The target, an Lsr2 family protein from Mycobacteriales: MARKQIVQFIDDIDGSVLDDFVTVRWALGDKQYEFDTSPEHADEFYESLEKYVAVSRRADSVRQSRNSSRTAQPSRDVSVIREWARANGYEVNARGRLPAQIIEAFDAAN

The starting design, a 67-residue minibinder: SFELRRRIEELARGYGPEVREINGWYMVRIYIENEIHILLMPADDDEEFYLKVKNWFEEILRELENQ

Here is the predicted structure of the unmutated complex.
Amino acid sequence: MARKQIVQFIDDIDGSVLDDFVTVRWALGDKQYEFDTSPEHADEFYESLEKYVAVSRRADSVRQSRNSSRTAQPSRDVSVIREWARANGYEVNARGRLPAQIIEAFDAAN
Amino acid sequence: SFELRRRIEELARGYGPEVREINGWYMVRIYIENEIHILLMPADDDEEFYLKVKNWFEEILRELENQ
């Protein structure tokens, strides 16, 4: 008798079955939250946070804010690291998480 | 702001840190294994924010050590 165990990863956002997943752990002030999703949905979540923060006032103080938008300057873009990894012979998925080994290799070379 | 980004990059070196400053809010994203950690909070200045990021990051590392 053969026994087979199947593990499925389910997207907490939309209930779909995932081939690959990341756990998003995020904090808003002192409160912490987490969910599992695709790497693509995790990127979308991060970008959507920026979109809504850009139009929001801080609720703990009323400030006369000038319209001082700052260009987002990510210190390291996952797609830049992914492109570097492909150029250096690593196999990487088109999107999503990067293995720590690849990130450390990128940091050592750059 | 450049100084803040550089300090956070050094603090979280190897975890792919990204920092954004928007309208008095700060966002930091790091990668640890198959996890993405995001901190979103207001701060009045860079030093206040850096100390909050440092405490947040150290708590994550403590949790990892206790696994």

All structures here were computed, and each effect reflects how a prediction rated the interface rather than any measurement.

The site was an exposed strand and its neighbouring helix. The binder's third strand paired with the target's backbone from Thr23 to Gly29, placing binder Ile38 against target Trp26, Phe45 and Tyr46, and binder Leu40 against target Leu28 and Val53. The binder's first two strands covered the target helix from Tyr46 to Ala54, with salt bridges around the rim.

## Trial 1: positions 22 and 38

Binding was examined for isoleucine 22 to alanine with isoleucine 38 to phenylalanine, and the prediction was a loss relative to the starting design. Binder Ile22 had rested on target Glu50, Val53 and Ala54, and Ile38 on the target's aromatic cluster. The variant could not be placed reliably. Lost helix coverage or crowding by the new ring could have been responsible.

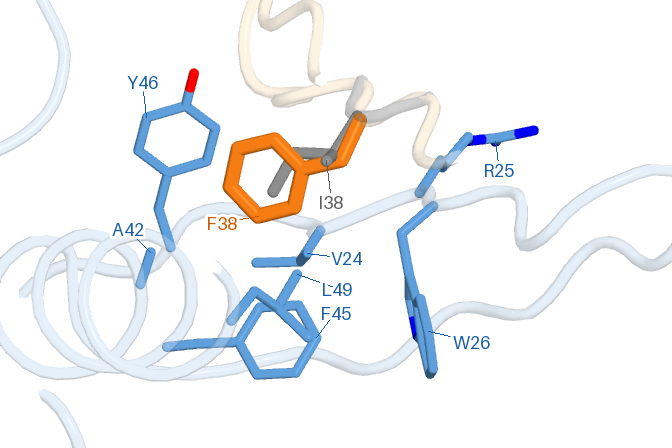
Isoleucine 38 to phenylalanine laid onto the earlier pose, with the old side chain gray, the new one orange, and target residues including Trp26, Phe45 and Tyr46 blue. Only one of the repeated predictions is pictured each time, with dashes for its possible hydrogen bonds; the text counts only contacts that most of the models share.

## Trial 2: positions 43 and 56

With alanine 43 to aspartate and tryptophan 56 to aspartate, predicted affinity decreased. Binder Ala43 had only grazed target Arg58, and Trp56, in the binder's second helix, had brushed target Ala27 and Gln32. The new complex was uncertain. Such light contacts explain little, though exchanging a large aromatic for a charge may have unsettled the binder's fold.

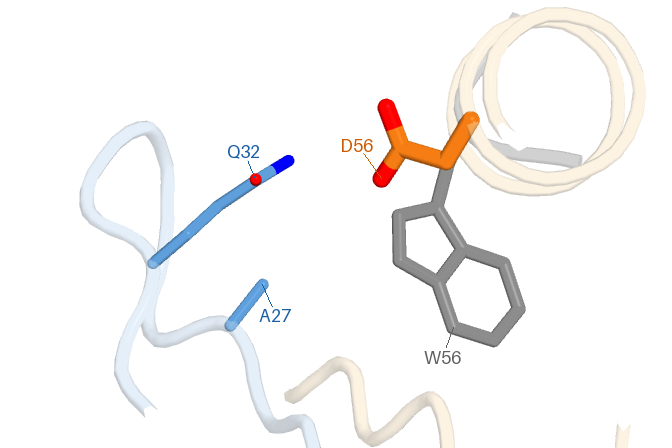
Tryptophan 56 to aspartate laid onto the earlier pose, beside target Ala27 and Gln32.

## Trial 3: positions 22 and 29

As a result of isoleucine 22 to glutamate and arginine 29 to tryptophan, predicted affinity fell sharply. Both original side chains had lain on the target helix, binder Arg29 against target Tyr46. No dependable arrangement emerged. A glutamate would plausibly be unwelcome beside target Glu50 and the nonpolar Val53, but the bulky tryptophan may also have contributed.

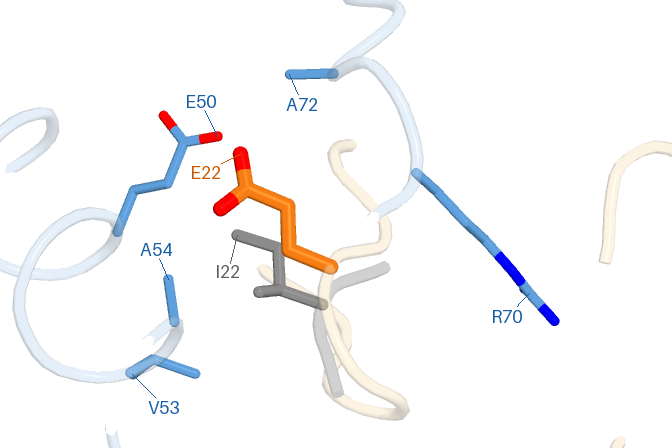
Isoleucine 22 to glutamate laid onto the earlier pose, near target Glu50, Val53 and Ala54.

## Trial 4: position 20

Here arginine 20 to valine was examined, and predicted binding was enhanced. On the binder's first strand, Arg20 had leaned on target Tyr46 and Glu50 and formed salt bridges with Glu47 and Glu50. Valine only skimmed Tyr46 and Glu50. Elsewhere, binder Asn23 settled against target Ala54, and binder Lys52 and Glu63 gained salt bridges to target Asp30 and Arg25, respectively.

Exposed salt bridges often contribute little, because water competes for both partners. Valine's preference for strands may have outweighed their loss. This variant became the working design.

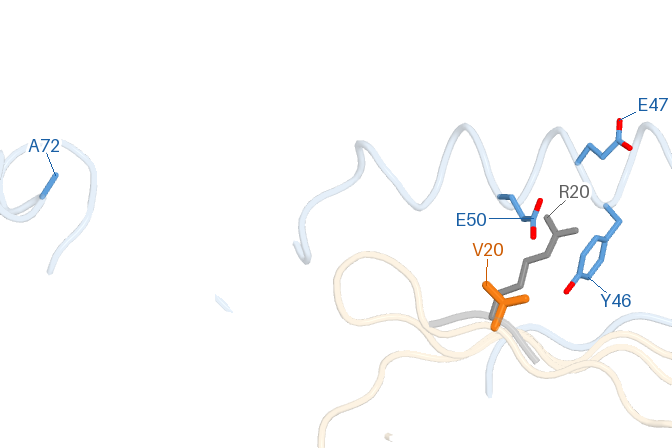
Arginine 20 to valine, with target Tyr46, Glu47 and Glu50.

## Trial 5: positions 12 and 36

For alanine 12 to leucine with isoleucine 36 to valine, the computed result was a gain in binding over the working design. Position 12, in the binder's first helix, had no lasting target contact either way. Binder Val36 retained isoleucine's contact with target Val22 and its backbone hydrogen bonds to Thr23 and Arg25.

Binder Ile22 lost contact with target Glu50, and binder Arg29 and Asp44 lost salt bridges to target Asp43 and Arg58, so the contacts did not explain the gain. Both replacements were carried forward.

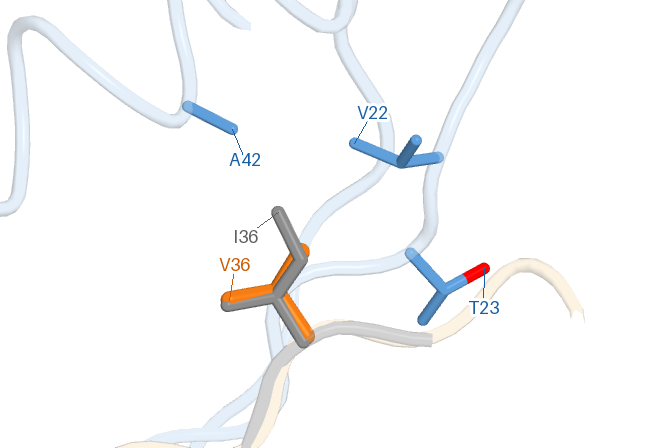
Isoleucine 36 to valine, with target Val22, Thr23 and Ala42.

## Trial 6: position 25

With tryptophan 25 to alanine on the binder, modelled affinity dropped far below that of the working design. This second-strand tryptophan had covered target Leu28 and Val53, whereas alanine scarcely reached Val53. Binder Ile22 picked up target Glu50 and Val53, and binder Asp44 regained target Arg58, but these apparently could not replace a broad ring over a hydrophobic patch.

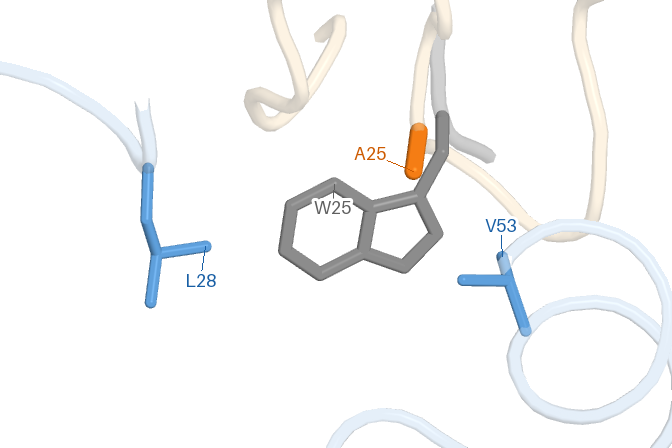
Tryptophan 25 to alanine, with target Leu28 and Val53.

## Trial 7: position 40

Changing leucine 40 to tryptophan lowered predicted affinity greatly. Binder Leu40 had joined the strand pairing at target Ala27 and Gly29 while its side chain nestled against Leu28 and Val53. The variant had no trustworthy placement, suggesting that the ring was too large to fit with the strands paired.

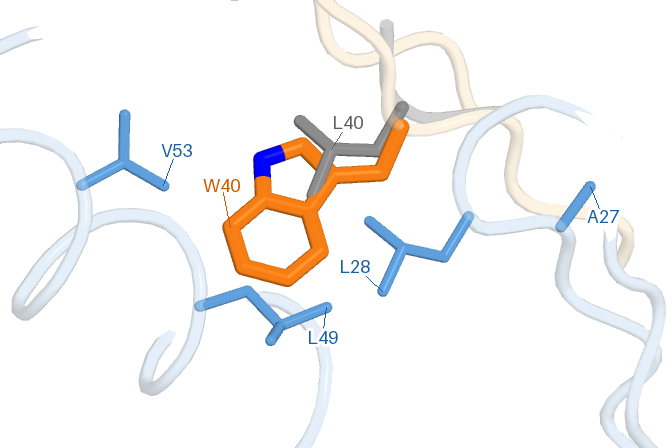
Leucine 40 to tryptophan, with target Ala27, Leu28, Leu49 and Val53.

## Trial 8: positions 29 and 38

This trial examined arginine 29 to tryptophan with isoleucine 38 to tyrosine, and predicted binding was greatly diminished. Both original residues had touched target Tyr46, with binder Ile38 also meeting target Trp26 and Phe45. The new contacts could not be established. Large rings converging on Tyr46 may have crowded it, although neither was tested alone.

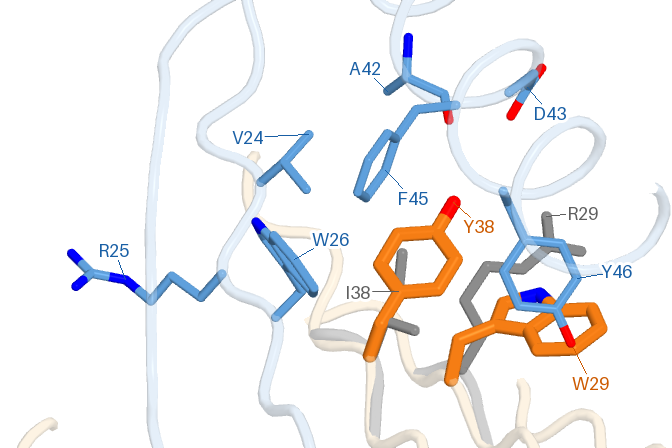
Isoleucine 38 to tyrosine and arginine 29 to tryptophan laid onto the earlier pose, near target Trp26, Asp43, Phe45 and Tyr46.

## Trial 9: positions 2 and 40

Binding was computed for phenylalanine 2 to tyrosine with leucine 40 to isoleucine, and the result was a large loss. Binder position 2 made no persistent target contact in either form. Binder Ile40 met target Leu49 instead of Leu28 and Val53, and lacked the backbone bond to Gly29. Despite some new contacts nearby, binder Trp25 also lost target Leu28. Isoleucine branches closer to the backbone than leucine, which may have spoiled the fit.

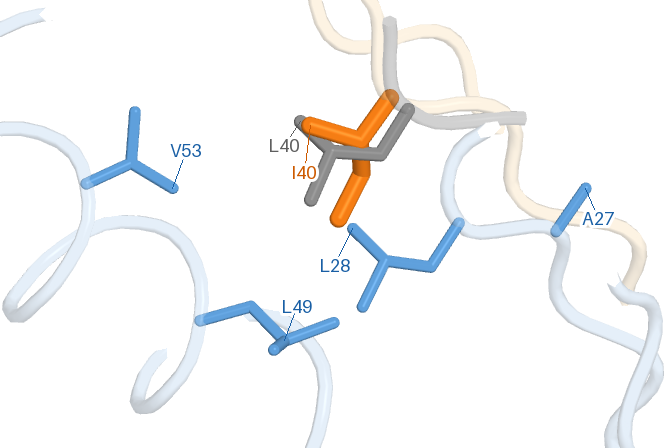
Leucine 40 to isoleucine, with target Ala27, Leu28, Leu49 and Val53.

## Trial 10: positions 18 and 38

The variant carried glutamate 18 to lysine and isoleucine 38 to leucine; its expected affinity was far below the working design's. Binder Glu18 had lain against target Tyr46, part of the aromatic cluster that held binder Ile38. With no reliable complex to inspect, the effects of reversed charge and altered branching could not be separated.

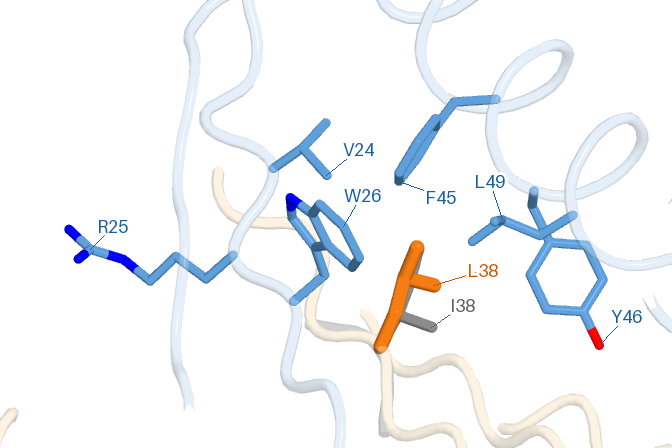
Isoleucine 38 to leucine, with target Trp26, Phe45, Tyr46 and Leu49.

## Trial 11: positions 20 and 23

As a result of valine 20 to phenylalanine and asparagine 23 to valine, predicted affinity decreased steeply. Asn23, in a binder loop, had hydrogen bonded to the backbone of target Val53, Ala54 and Ser56 at the helix's end. The variant's position was unresolved. Valine's side chain cannot make such bonds, and phenylalanine added bulk near target Tyr46 and Glu50, so either could have hurt.

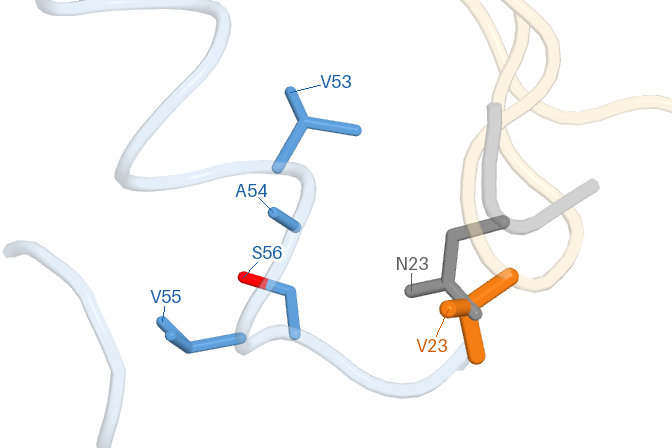
Asparagine 23 to valine, with target Val53, Ala54, Val55 and Ser56.

## Trial 12: position 34

Here asparagine 34 to arginine was examined, and predicted binding was essentially unaffected. This binder loop residue kept its backbone bond to target Thr23. Arginine added a salt bridge to target Asp20, lay against Phe21 and hydrogen bonded to its backbone. The cost of ordering a long, flexible side chain may have cancelled these additions. The working design kept asparagine.

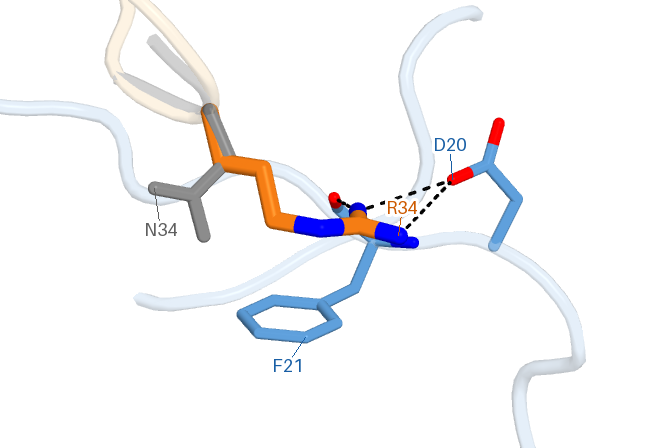
Asparagine 34 to arginine, with target Asp20 and Phe21.

## Trial 13: positions 31 and 40

For tyrosine 31 to phenylalanine with leucine 40 to isoleucine, the prediction was a heavy loss of binding. Binder position 31 gave up a faint contact with target Asp43. This time binder Ile40 kept the backbone pairing and target Leu28, but again traded Val53 for Leu49. As in trial 9, binder Trp25 lost target Leu28 and binder Asn23 lost its bond to target Val53, pointing toward the shared isoleucine without isolating it.

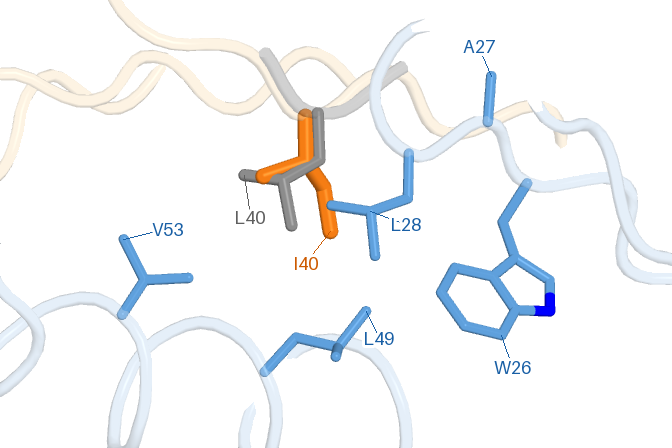
Leucine 40 to isoleucine, with target Trp26, Leu28, Leu49 and Val53.

## Trial 14: positions 20 and 40

With valine 20 to arginine and leucine 40 to isoleucine, modelled affinity decreased greatly. No credible binding geometry was found. The pair undid trial 4's favorable replacement beside target Tyr46 and Glu50 and again removed the leucine facing target Leu28 and Val53, so both probably contributed.

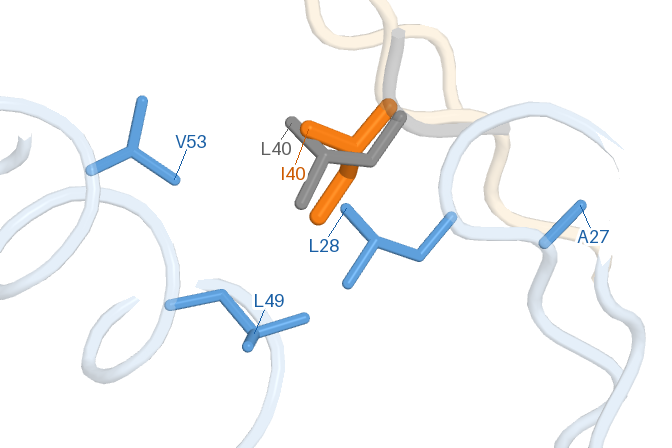
Leucine 40 to isoleucine, among target Ala27, Leu28, Leu49 and Val53.

## Trial 15: position 38

Changing isoleucine 38 to arginine caused a large drop in predicted affinity. The binder's isoleucine had sat among target Trp26, Phe45 and Tyr46 while its backbone paired with Arg25 and Ala27. The variant could not be positioned with any certainty. Burying a long, charged side chain there would probably be costly and could pry the strands apart.

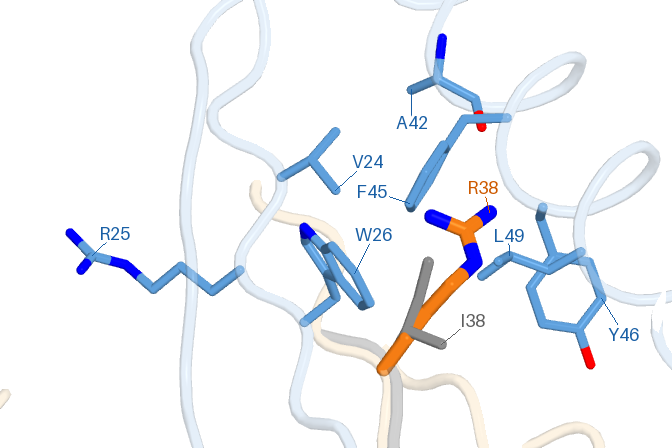
Isoleucine 38 to arginine laid onto the earlier pose, with target Trp26, Phe45 and Tyr46.

## Trial 16: positions 42 and 45

This trial examined proline 42 to leucine with aspartate 45 to serine, and predicted binding was enhanced. Neither original residue had held a steady target contact. Leu42, ending the binder's third strand, lightly touched target Arg58, while the binder's loop residue Ser45 stayed free. Binder Arg29 and Asp44 recovered salt bridges to target Asp43 and Arg58, although binder Asn23 lost its bonds to target Val53 and Ser56, and binder Trp25 lost target Leu28.

Removing proline's constraint or a neighbouring negative charge may have helped Asp44 settle. Both replacements entered the working design.

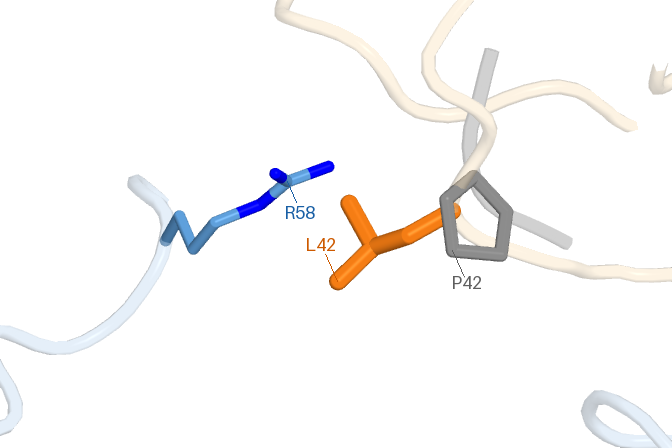
Proline 42 to leucine, with target Arg58.

## Trial 17: positions 23 and 39

Binding was examined for asparagine 23 to leucine with leucine 39 to isoleucine, and the computed result was a large loss. Binder Asn23 had still bonded to the backbone of target Ala54, while binder Leu39 had only brushed target Ala27 and Gly29. The new complex was too uncertain to read. Losing the polar amide was a plausible cause, though position 39 could not be excluded.

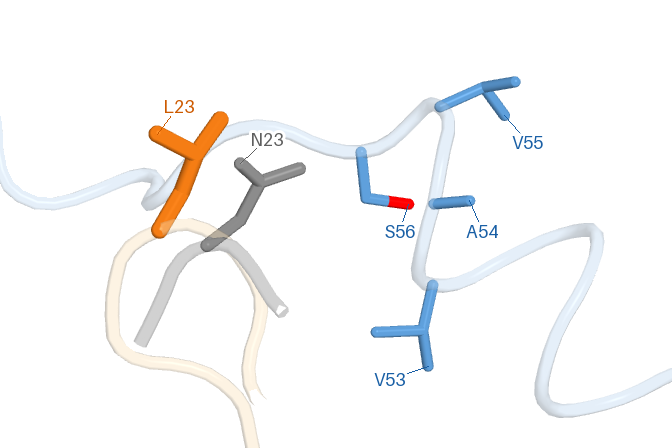
Asparagine 23 to leucine, with target Val53, Ala54, Val55 and Ser56.

## Trial 18: positions 23 and 29

The variant carried asparagine 23 to tryptophan and arginine 29 to tyrosine; predicted affinity fell far below the working design's. Binder Trp23 kept a hydrogen bond to the backbone of target Ala54 and spread onto Ser56 and Arg57. Binder Tyr29 stayed against target Tyr46 but could not form the salt bridge to Asp43. The binder shifted, bringing its Val36 against target Val24, so accommodating the rings may have compromised the overall fit.

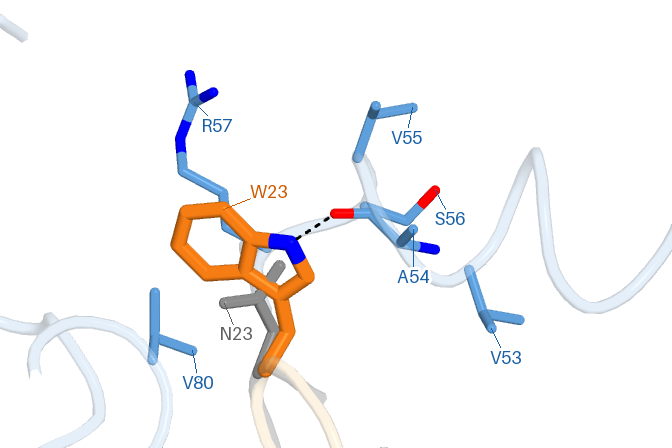
Asparagine 23 to tryptophan, with the old binder laid onto the new pose, near target Ala54, Ser56 and Arg57.

## Trial 19: positions 36 and 38

As a result of valine 36 to leucine and isoleucine 38 to leucine, predicted affinity decreased. The backbone pairing survived, and binder Leu38 reached the same target aromatics. Binder Leu36 met target Val24 and Ala42 instead of Val22, and binder Arg29 lost its salt bridge to target Asp43. The original beta-branched residues may have supported this strand better.

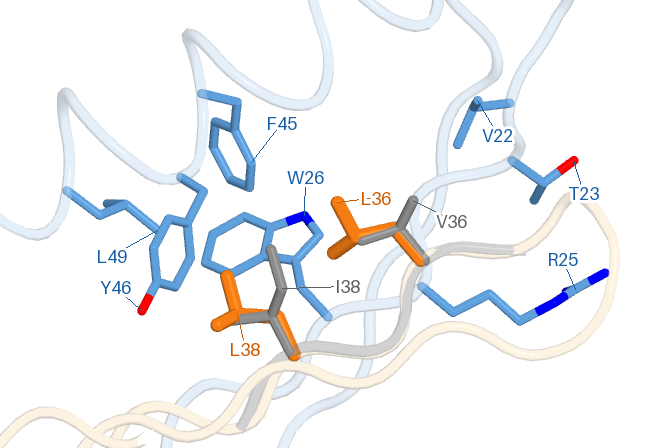
Valine 36 to leucine and isoleucine 38 to leucine, with target Val22, Trp26, Phe45 and Tyr46.

## The final design and what the target favored

The best design came from trial 16: SFELRRRIEELLRGYGPEVVEINGWYMVRIYIENEVHILLMLADSDEEFYLKVKNWFEEILRELENQ

It carried arginine 20 to valine, alanine 12 to leucine, isoleucine 36 to valine, proline 42 to leucine and aspartate 45 to serine. Its interface was modelled confidently, and its predicted binding was far better than the starting design's.

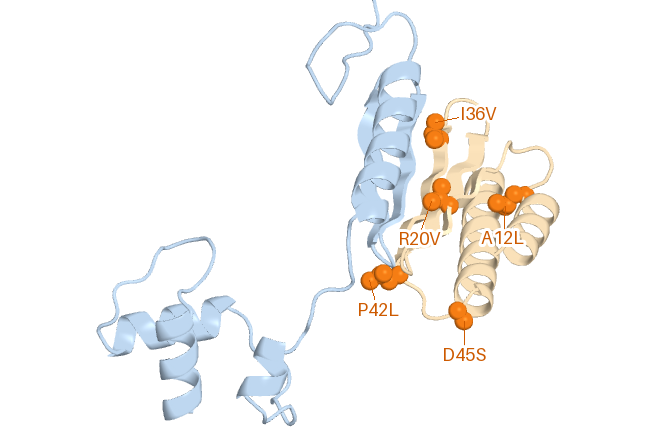
The whole final complex, with the target pale blue, the binder pale orange and side chains that differ from the start as orange spheres.

The predictions favored a binder strand paired along target Thr23 to Gly29, with closely fitted hydrophobic side chains: isoleucine at 38 against target Trp26, Phe45 and Tyr46, leucine at 40 against target Leu28 and Val53, and a broad tryptophan at 25 over target Val53. Valine suited binder position 20 and, as part of a paired replacement, position 36. Binder Ile22 and Met27 covered the target helix, although Met27 was never varied.

At the rim, the favored design kept binder Asn23 bonded to the backbone of target Ala54, with binder Arg29, Glu35, Asp44 and Lys52 opposite target Asp43, Arg25, Arg58 and Asp30, respectively. Additional salt bridges did not automatically help.

The clearest things to avoid in the binder were shrinking Trp25, enlarging Leu40 and putting a charged residue such as arginine at 38. With less certainty, because the replacements came in pairs, the predictions also disfavored isoleucine at 40, leucine or aromatics at 38, aromatics at 29 and hydrophobic residues at 23.